# Side-chain substitutions in a minibinder against Replication factor A

An isoleucine in a loop of Replication factor A from Halobacteriales marked one end of the site studied here, where both helices of a 65-residue minibinder gathered around it. The site continued across a valine-bearing sheet to a basic patch. Every structure and every statement about binding below came from computation, and none from experiment.

Target sequence: MATQETPSFDDLEPVDNSTDDDYDSEWIELEPGESVVGEIRDLSPNCGKYDTTVIELARGIGDVVAMWSNGQIDNALDDNDLGEGDVVGIKHTEQTSVFTNEDGEEQEYDIWKVRELPAGGPE

Starting binder sequence: SEAERQEELRDYIEMYIQFAKKFAASLEKVKEGKTKAGKEEIAREIEENMEILARFAKVIAELLQ

Predicted starting complex, target first:
Amino acid sequence: MATQETPSFDDLEPVDNSTDDDYDSEWIELEPGESVVGEIRDLSPNCGKYDTTVIELARGIGDVVAMWSNGQIDNALDDNDLGEGDVVGIKHTEQTSVFTNEDGEEQEYDIWKVRELPAGGPE
Amino acid sequence: SEAERQEELRDYIEMYIQFAKKFAASLEKVKEGKTKAGKEEIAREIEENMEILARFAKVIAELLQ
Repeated sequence: MATQETPSFDDLEPVDNSTDDDYDSEWIELEPGESVVGEIRDLSPNCGKYDTTVIELARGIGDVVAMWSNGQIDNALDDNDLGEGDVVGIKHTEQTSVFTNEDGEEQEYDIWKVRELPAGGPE
Repeated sequence: SEAERQEELRDYIEMYIQFAKKFAASLEKVKEGKTKAGKEEIAREIEENMEILARFAKVIAELLQ
């Protein structure tokens, strides 16, 4: 009887992670007064616990960032038919507004602004 | 209206400045060799970023007229 275990080439489980994320993107969170400007590289709806859109923006050389959208940003993008390939500026302004919720309570919310960069035409 | 045009102008100037600052910071990383991208991709991105800045400048110039 021979019970010699051959050294296994499979001792090394090569973990090939070369299928990286679409981007190795840095996450940003805009504080009031802060803004980001970039080209939309991706809109990923229904992400996370609250089914929120993730926006990926190219904002510089090799600089793609991800951020959470919100209702105001979503509405601005939809209303202006903006998506991948469009250049936008997104600002978390220092302004607030108030609405009355379904329970009759006033709730304060921050104002967000989105501006598009019109295409420059065939020049 | 003039008030709306002035607000728009301020917004686009702010966007230009923000993007230009990020572009400059990105170029510092290229200079220091701290980028992930290869040379050809970096060159392409420089051209794309300059085109974006030119588009911002065009909008700003139009709003000043």

Each round made one mutation in the best design so far, and a mutation was carried forward only where stated.

## Phe56Gln

Phe56, in the binder's second helix, rested against target Val37, Val87 and Leu117. Replacing it with glutamine was predicted to impair binding. Gln56 reached only Leu117, and a salt bridge gained between binder Glu48 and target Arg41 did not compensate. A polar amide was probably a poor cover for this hydrophobic patch.

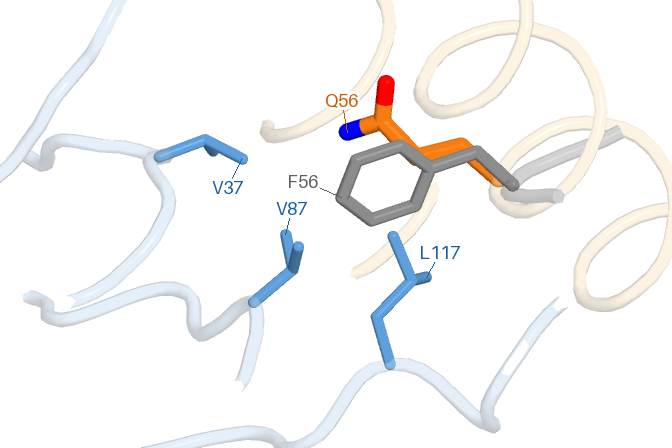
Phe56Gln beside Val37, Val87 and Leu117, with the old side chain in gray, the new in orange and target residues in blue. Each close-up shows one of several predicted models, with close polar atoms joined by dashes; the text counts only contacts that most of the models share.

## Ser26Val

This round put valine in place of Ser26, a first-helix residue that touched target Ile61 and hydrogen-bonded to its backbone. Predicted binding was weaker. Val26 made no lasting contact, and binder Phe23 and Leu27 also lost Ile61, suggesting that the serine hydroxyl had helped position the target loop.

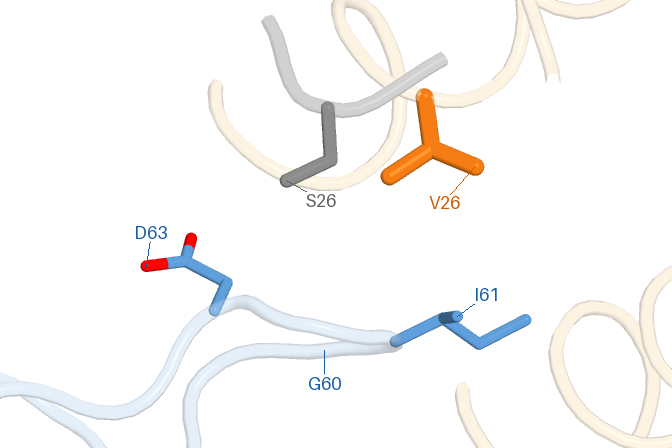
Ser26Val with target Gly60, Ile61 and Asp63.

## Ser26Ile

The same serine, with its bond to the backbone of target Ile61, was next changed to isoleucine. The modelled interaction got weaker. Binder positions 23, 26 and 27 again disengaged from Ile61. Like valine, isoleucine is β-branched and has no hydroxyl, and extra hydrocarbon apparently could not replace a well-placed hydrogen bond.

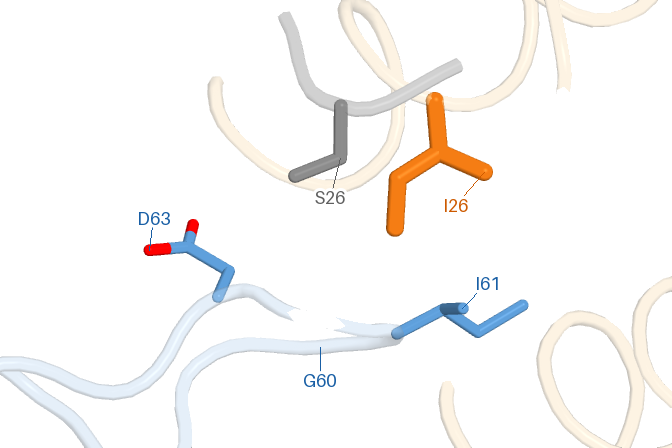
Ser26Ile with target Gly60, Ile61 and Asp63.

## Gln18Phe

Gln18, in the first helix, hydrogen-bonded to the backbone of target Ser35 and lay against Val37. With phenylalanine there, the design was less likely to bind, by the model. The ring spread over target Ser35, Val36 and Val37, but this wider contact seemingly did not repay the loss of a polar partner for the strand.

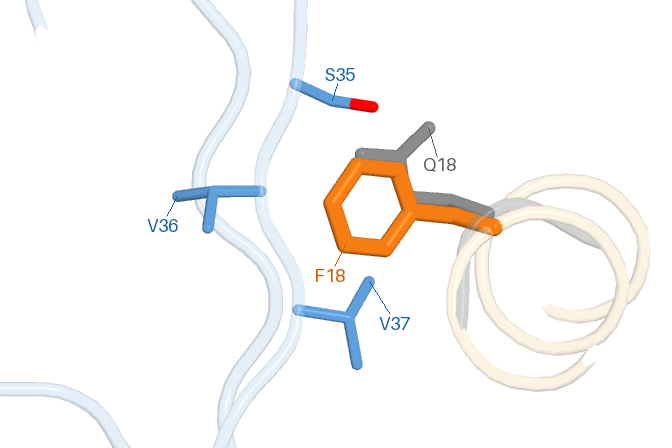
Gln18Phe alongside target Ser35, Val36 and Val37.

## Met15Trp

Tryptophan replaced Met15, which reached from the first helix to target Val37, Gly89 and Arg115. Predicted binding was essentially unchanged, and methionine stayed. The indole kept those contacts and added a hydrogen bond to target Ser35, while binder Leu27 and Glu45 lost contacts with target Ile61 and Gly62, respectively. Gains and losses may have cancelled.

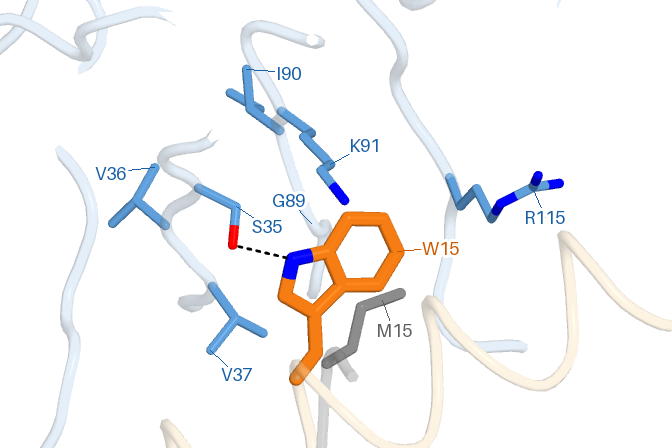
Met15Trp among target residues including Ser35, Val37, Gly89 and Arg115.

## Phe19Ile

Phe19, another first-helix neighbour of target Val37, was changed to isoleucine. The predicted effect was negative. Ile19 still touched Val37, but binder Phe23 and Leu27 lost target Ile61, and Ser26 lost its hydrogen bond. The aromatic ring may have seated the helix so that these residues could reach the loop.

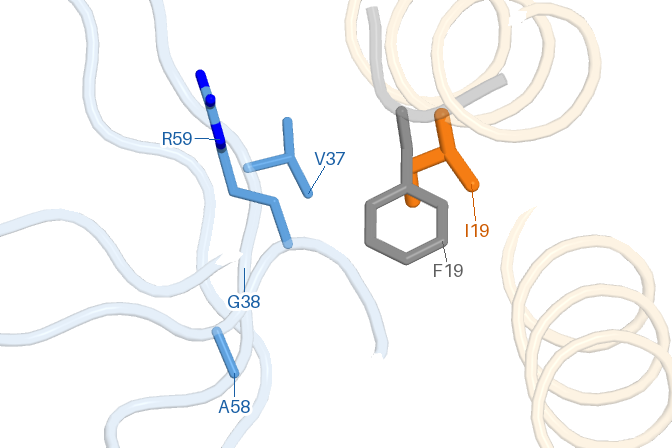
Phe19Ile with target Val37, Gly38, Ala58 and Arg59.

## Glu41Arg

Glu41, in the binder's second helix, had no persistent target contact before its charge was reversed with arginine. The mutation was predicted to improve binding and was carried forward. The arginine found no steady partner either, although binder Arg55 now touched target Gly120. The contacts did not readily explain the result; longer-range attraction to this acidic target was one possibility.

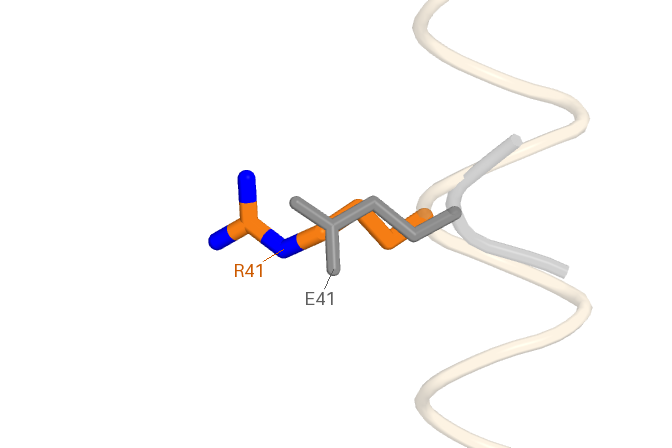
Glu41Arg, with no target residue near enough to be drawn.

## Arg55Met

Arg55, in the second helix, hydrogen-bonded to the backbone of target Leu117 and Pro118 and lay along Leu117, Ala119 and Gly120. With methionine in its place, predicted binding was weaker. Only the contact with Leu117 remained, probably because methionine could mimic arginine's aliphatic stem but not its hydrogen-bonding tip.

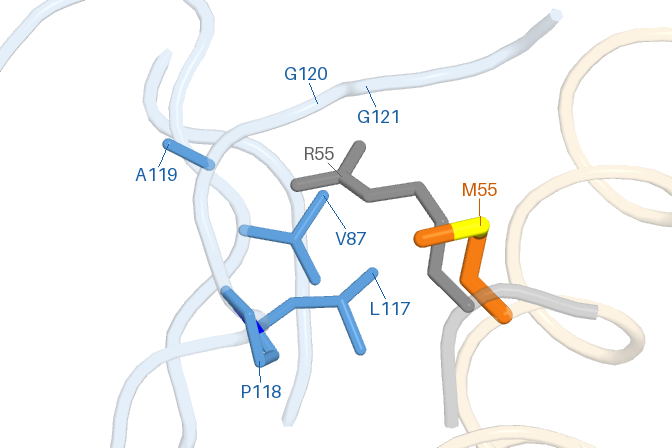
Arg55Met with target Val87 and the stretch from Leu117 to Gly121.

## Leu27Phe

Phenylalanine was substituted for Leu27, a first-helix contact of target Ile61. The modelled interaction held about level, so leucine remained. The ring only grazed Ile61, and binder Phe19 and Lys22 lost contact with target Arg59, suggesting that these particular contacts contributed little.

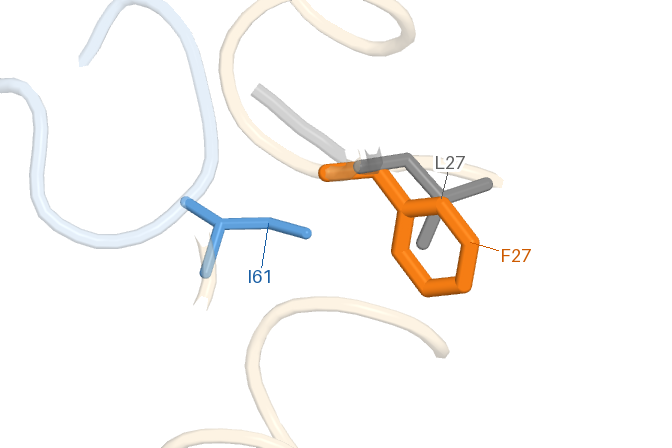
Leu27Phe near target Ile61.

## Met15Arg

Binder Met15, lying over target Val37, Gly89 and Arg115, was this time changed to arginine. Predicted binding was far weaker. Arg15 hydrogen-bonded to the backbone of target Glu116 but left Gly89, and the salt bridges from binder Asp11 and Glu14 to target Lys113 and Lys91 disappeared. A spot that accepted methionine or tryptophan probably penalized a partly buried positive charge beside Arg115.

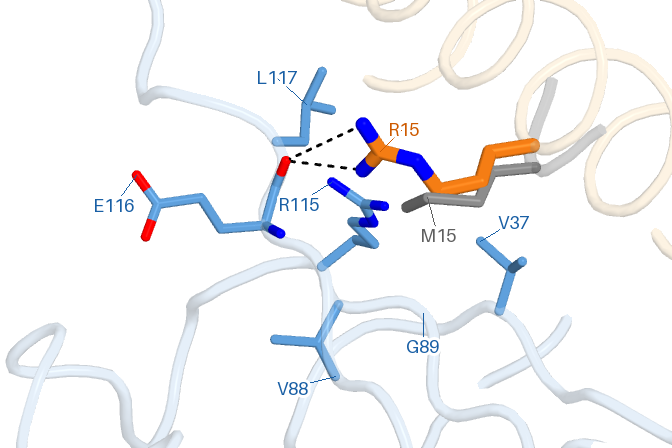
Met15Arg among target residues including Val37, Gly89, Arg115 and Glu116.

## Arg55Trp

Tryptophan took the place of binder Arg55, the backbone partner of target Leu117 and Pro118. This mutation was predicted to impair binding. The indole touched target Leu117, Pro118, Gly121 and Pro122 but made neither hydrogen bond. Together with the methionine result, this implied that nonpolar contact here could not substitute for arginine's hydrogen bonds or charge.

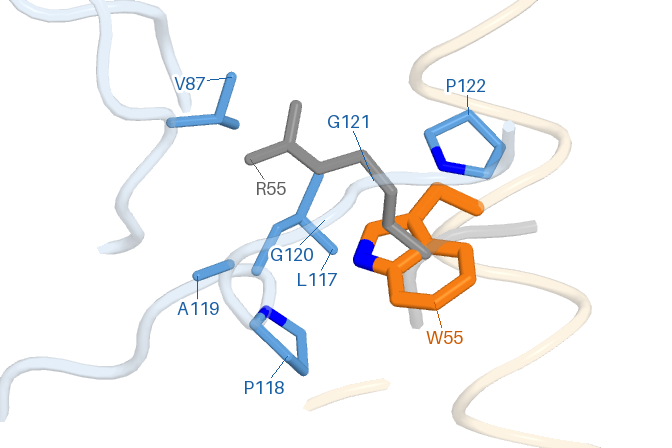
Arg55Trp with target Val87 and the stretch from Leu117 to Pro122.

## Tyr12Met

Tyr12, in the first helix, leaned on target Arg115 and Glu116 and hydrogen-bonded to the latter's backbone. When methionine replaced it, the modelled interaction got stronger, and this variant became the best design so far. Met12 gave up Glu116 and settled against Arg115 and Leu117, which binder Val59 now also reached. A flexible nonpolar chain plausibly fitted the target leucine well enough to outweigh the lost bond.

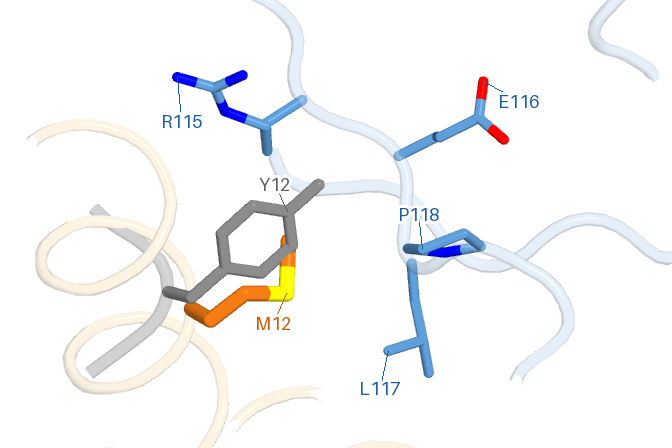
Tyr12Met with target Arg115, Glu116, Leu117 and Pro118.

## Lys58Ser

Lys58, in the second helix, only brushed target Gly120 and Gly121. Shortening it to serine left predicted binding about the same, and lysine was retained. Ser58 was just as marginal against target Gly121 and Pro122, consistent with a position on the fringe of the interface.

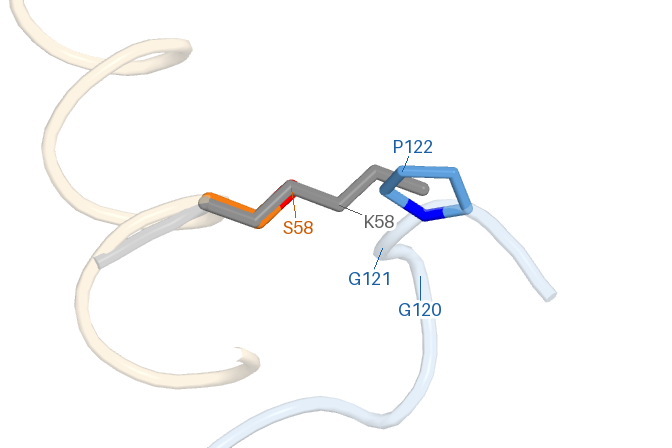
Lys58Ser near target Gly120, Gly121 and Pro122.

## Asp11Trp

Asp11, in the first helix, formed salt bridges with target Lys113 and Arg115 before it was changed to tryptophan. By the model, the variant was less likely to bind. Trp11 lay against both residues, while binder Glu8 and Met12 lost Arg115. Although binder Glu7 gained a salt bridge to Arg115, the basic patch appeared to prefer a compact acid at position 11.

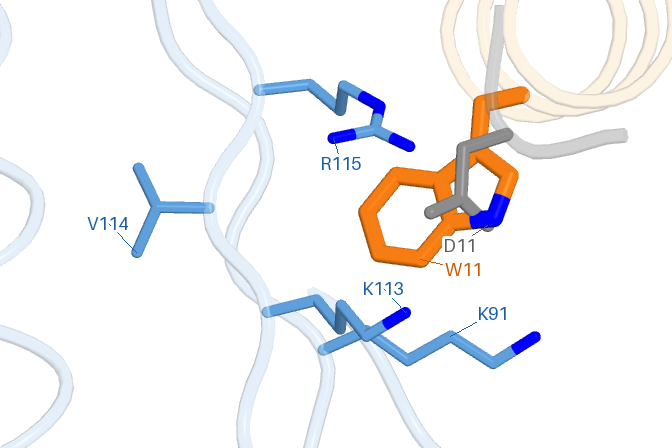
Asp11Trp with target Lys91, Lys113, Val114 and Arg115.

## Lys58Ala

Binder Lys58, in glancing contact with target Gly120 and Gly121, was now cut back to alanine. The predicted effect was neutral, and the mutation was not kept. Ala58 had no stable target contact, which again suggested that this side chain mattered little.

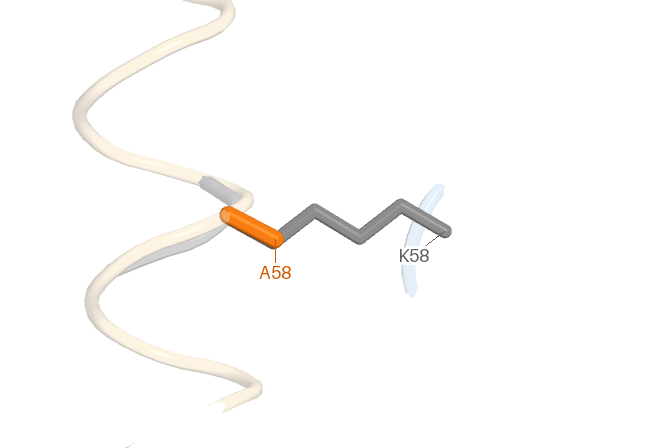
Lys58Ala, with the old binder laid onto the new pose and no target residue close enough to draw.

## Thr35Val

Thr35, in the loop between the binder's helices, had no regular contact with the target. Exchanging it for valine was predicted to improve binding, and the mutation was carried forward. Binder Val35, Ala37 and Arg41 all met target Tyr23, and binder Glu45 hydrogen-bonded to it. Swapping a hydroxyl for a methyl group may have created a nonpolar seat for this loop tyrosine, extending the interface.

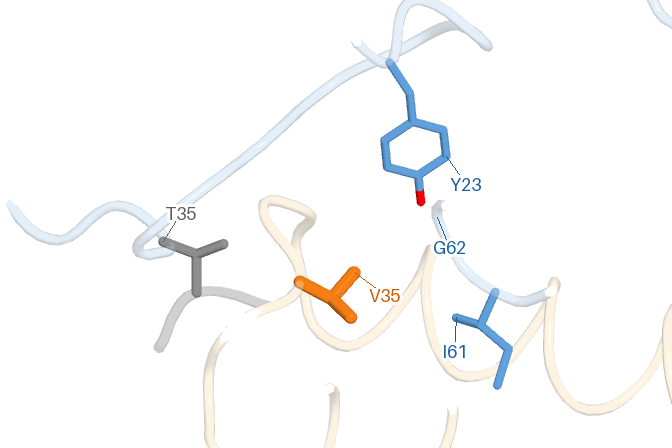
Thr35Val with target Tyr23, Ile61 and Gly62, the old binder laid onto the new pose.

## Glu8Leu

Leucine replaced Glu8, which lay against target Arg115 early in the first helix. The design was about as likely to bind, by the model, and glutamate stayed. Leu8 kept that contact, so charge seemed dispensable here. Gains elsewhere, including a salt bridge from binder Glu7 to Arg115, came with the loss of contact between binder Met12 and target Leu117.

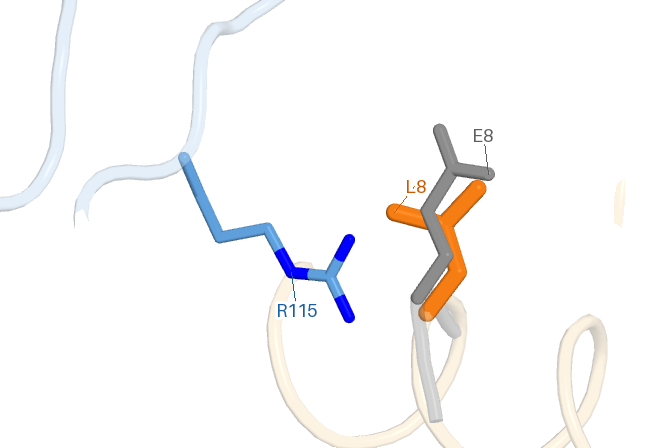
Glu8Leu beside target Arg115.

## Phe23Leu

Binder Phe23, which met target Ile61 from the first helix, was changed to leucine. Predicted binding scarcely moved, leaving phenylalanine in place. Leu23 also touched Ile61, and binder Asn49 gained contact with target Gly60. Either hydrophobic side chain apparently served.

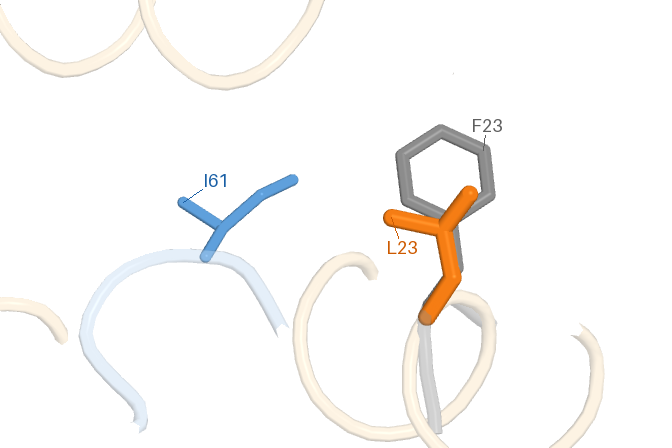
Phe23Leu beside target Ile61.

## The best design and what the target favored

The best design overall combined Tyr12Met, Thr35Val and Glu41Arg, and its predicted binding was far stronger than that of the starting binder.

Final binder sequence: SEAERQEELRDMIEMYIQFAKKFAASLEKVKEGKVKAGKERIAREIEENMEILARFAKVIAELLQ

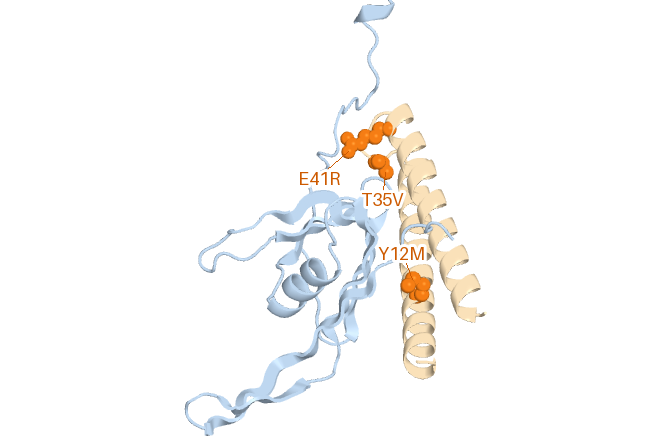
The whole final complex, with the target in pale blue, the binder in pale orange and side chains that differ from the start as orange spheres.

The predictions favored a nonpolar centre, with binder Met12, Met15, Phe19 and Phe56 covering the surface formed by target Val37, Val87, Gly89 and Leu117. Around it they favored specific polar partners: binder Asp11 at the basic patch around target Arg115, Gln18 at the strand bearing Ser35, Ser26 at the backbone of Ile61, and Arg55 at the backbone of Leu117. Near the turn between the binder's helices, valine was preferred at position 35, against target Tyr23, and arginine at position 41, which formed a salt bridge with target Asp22 in the final model.

Binder positions 8, 23, 27 and 58 tolerated the substitutions tried, and position 15 accepted tryptophan. The predictions argued against trading the polar residues at 11, 18, 26 or 55 for hydrophobic ones, against isoleucine at 19 or glutamine at 56, and most strongly against arginine at 15, next to the target's own Arg115.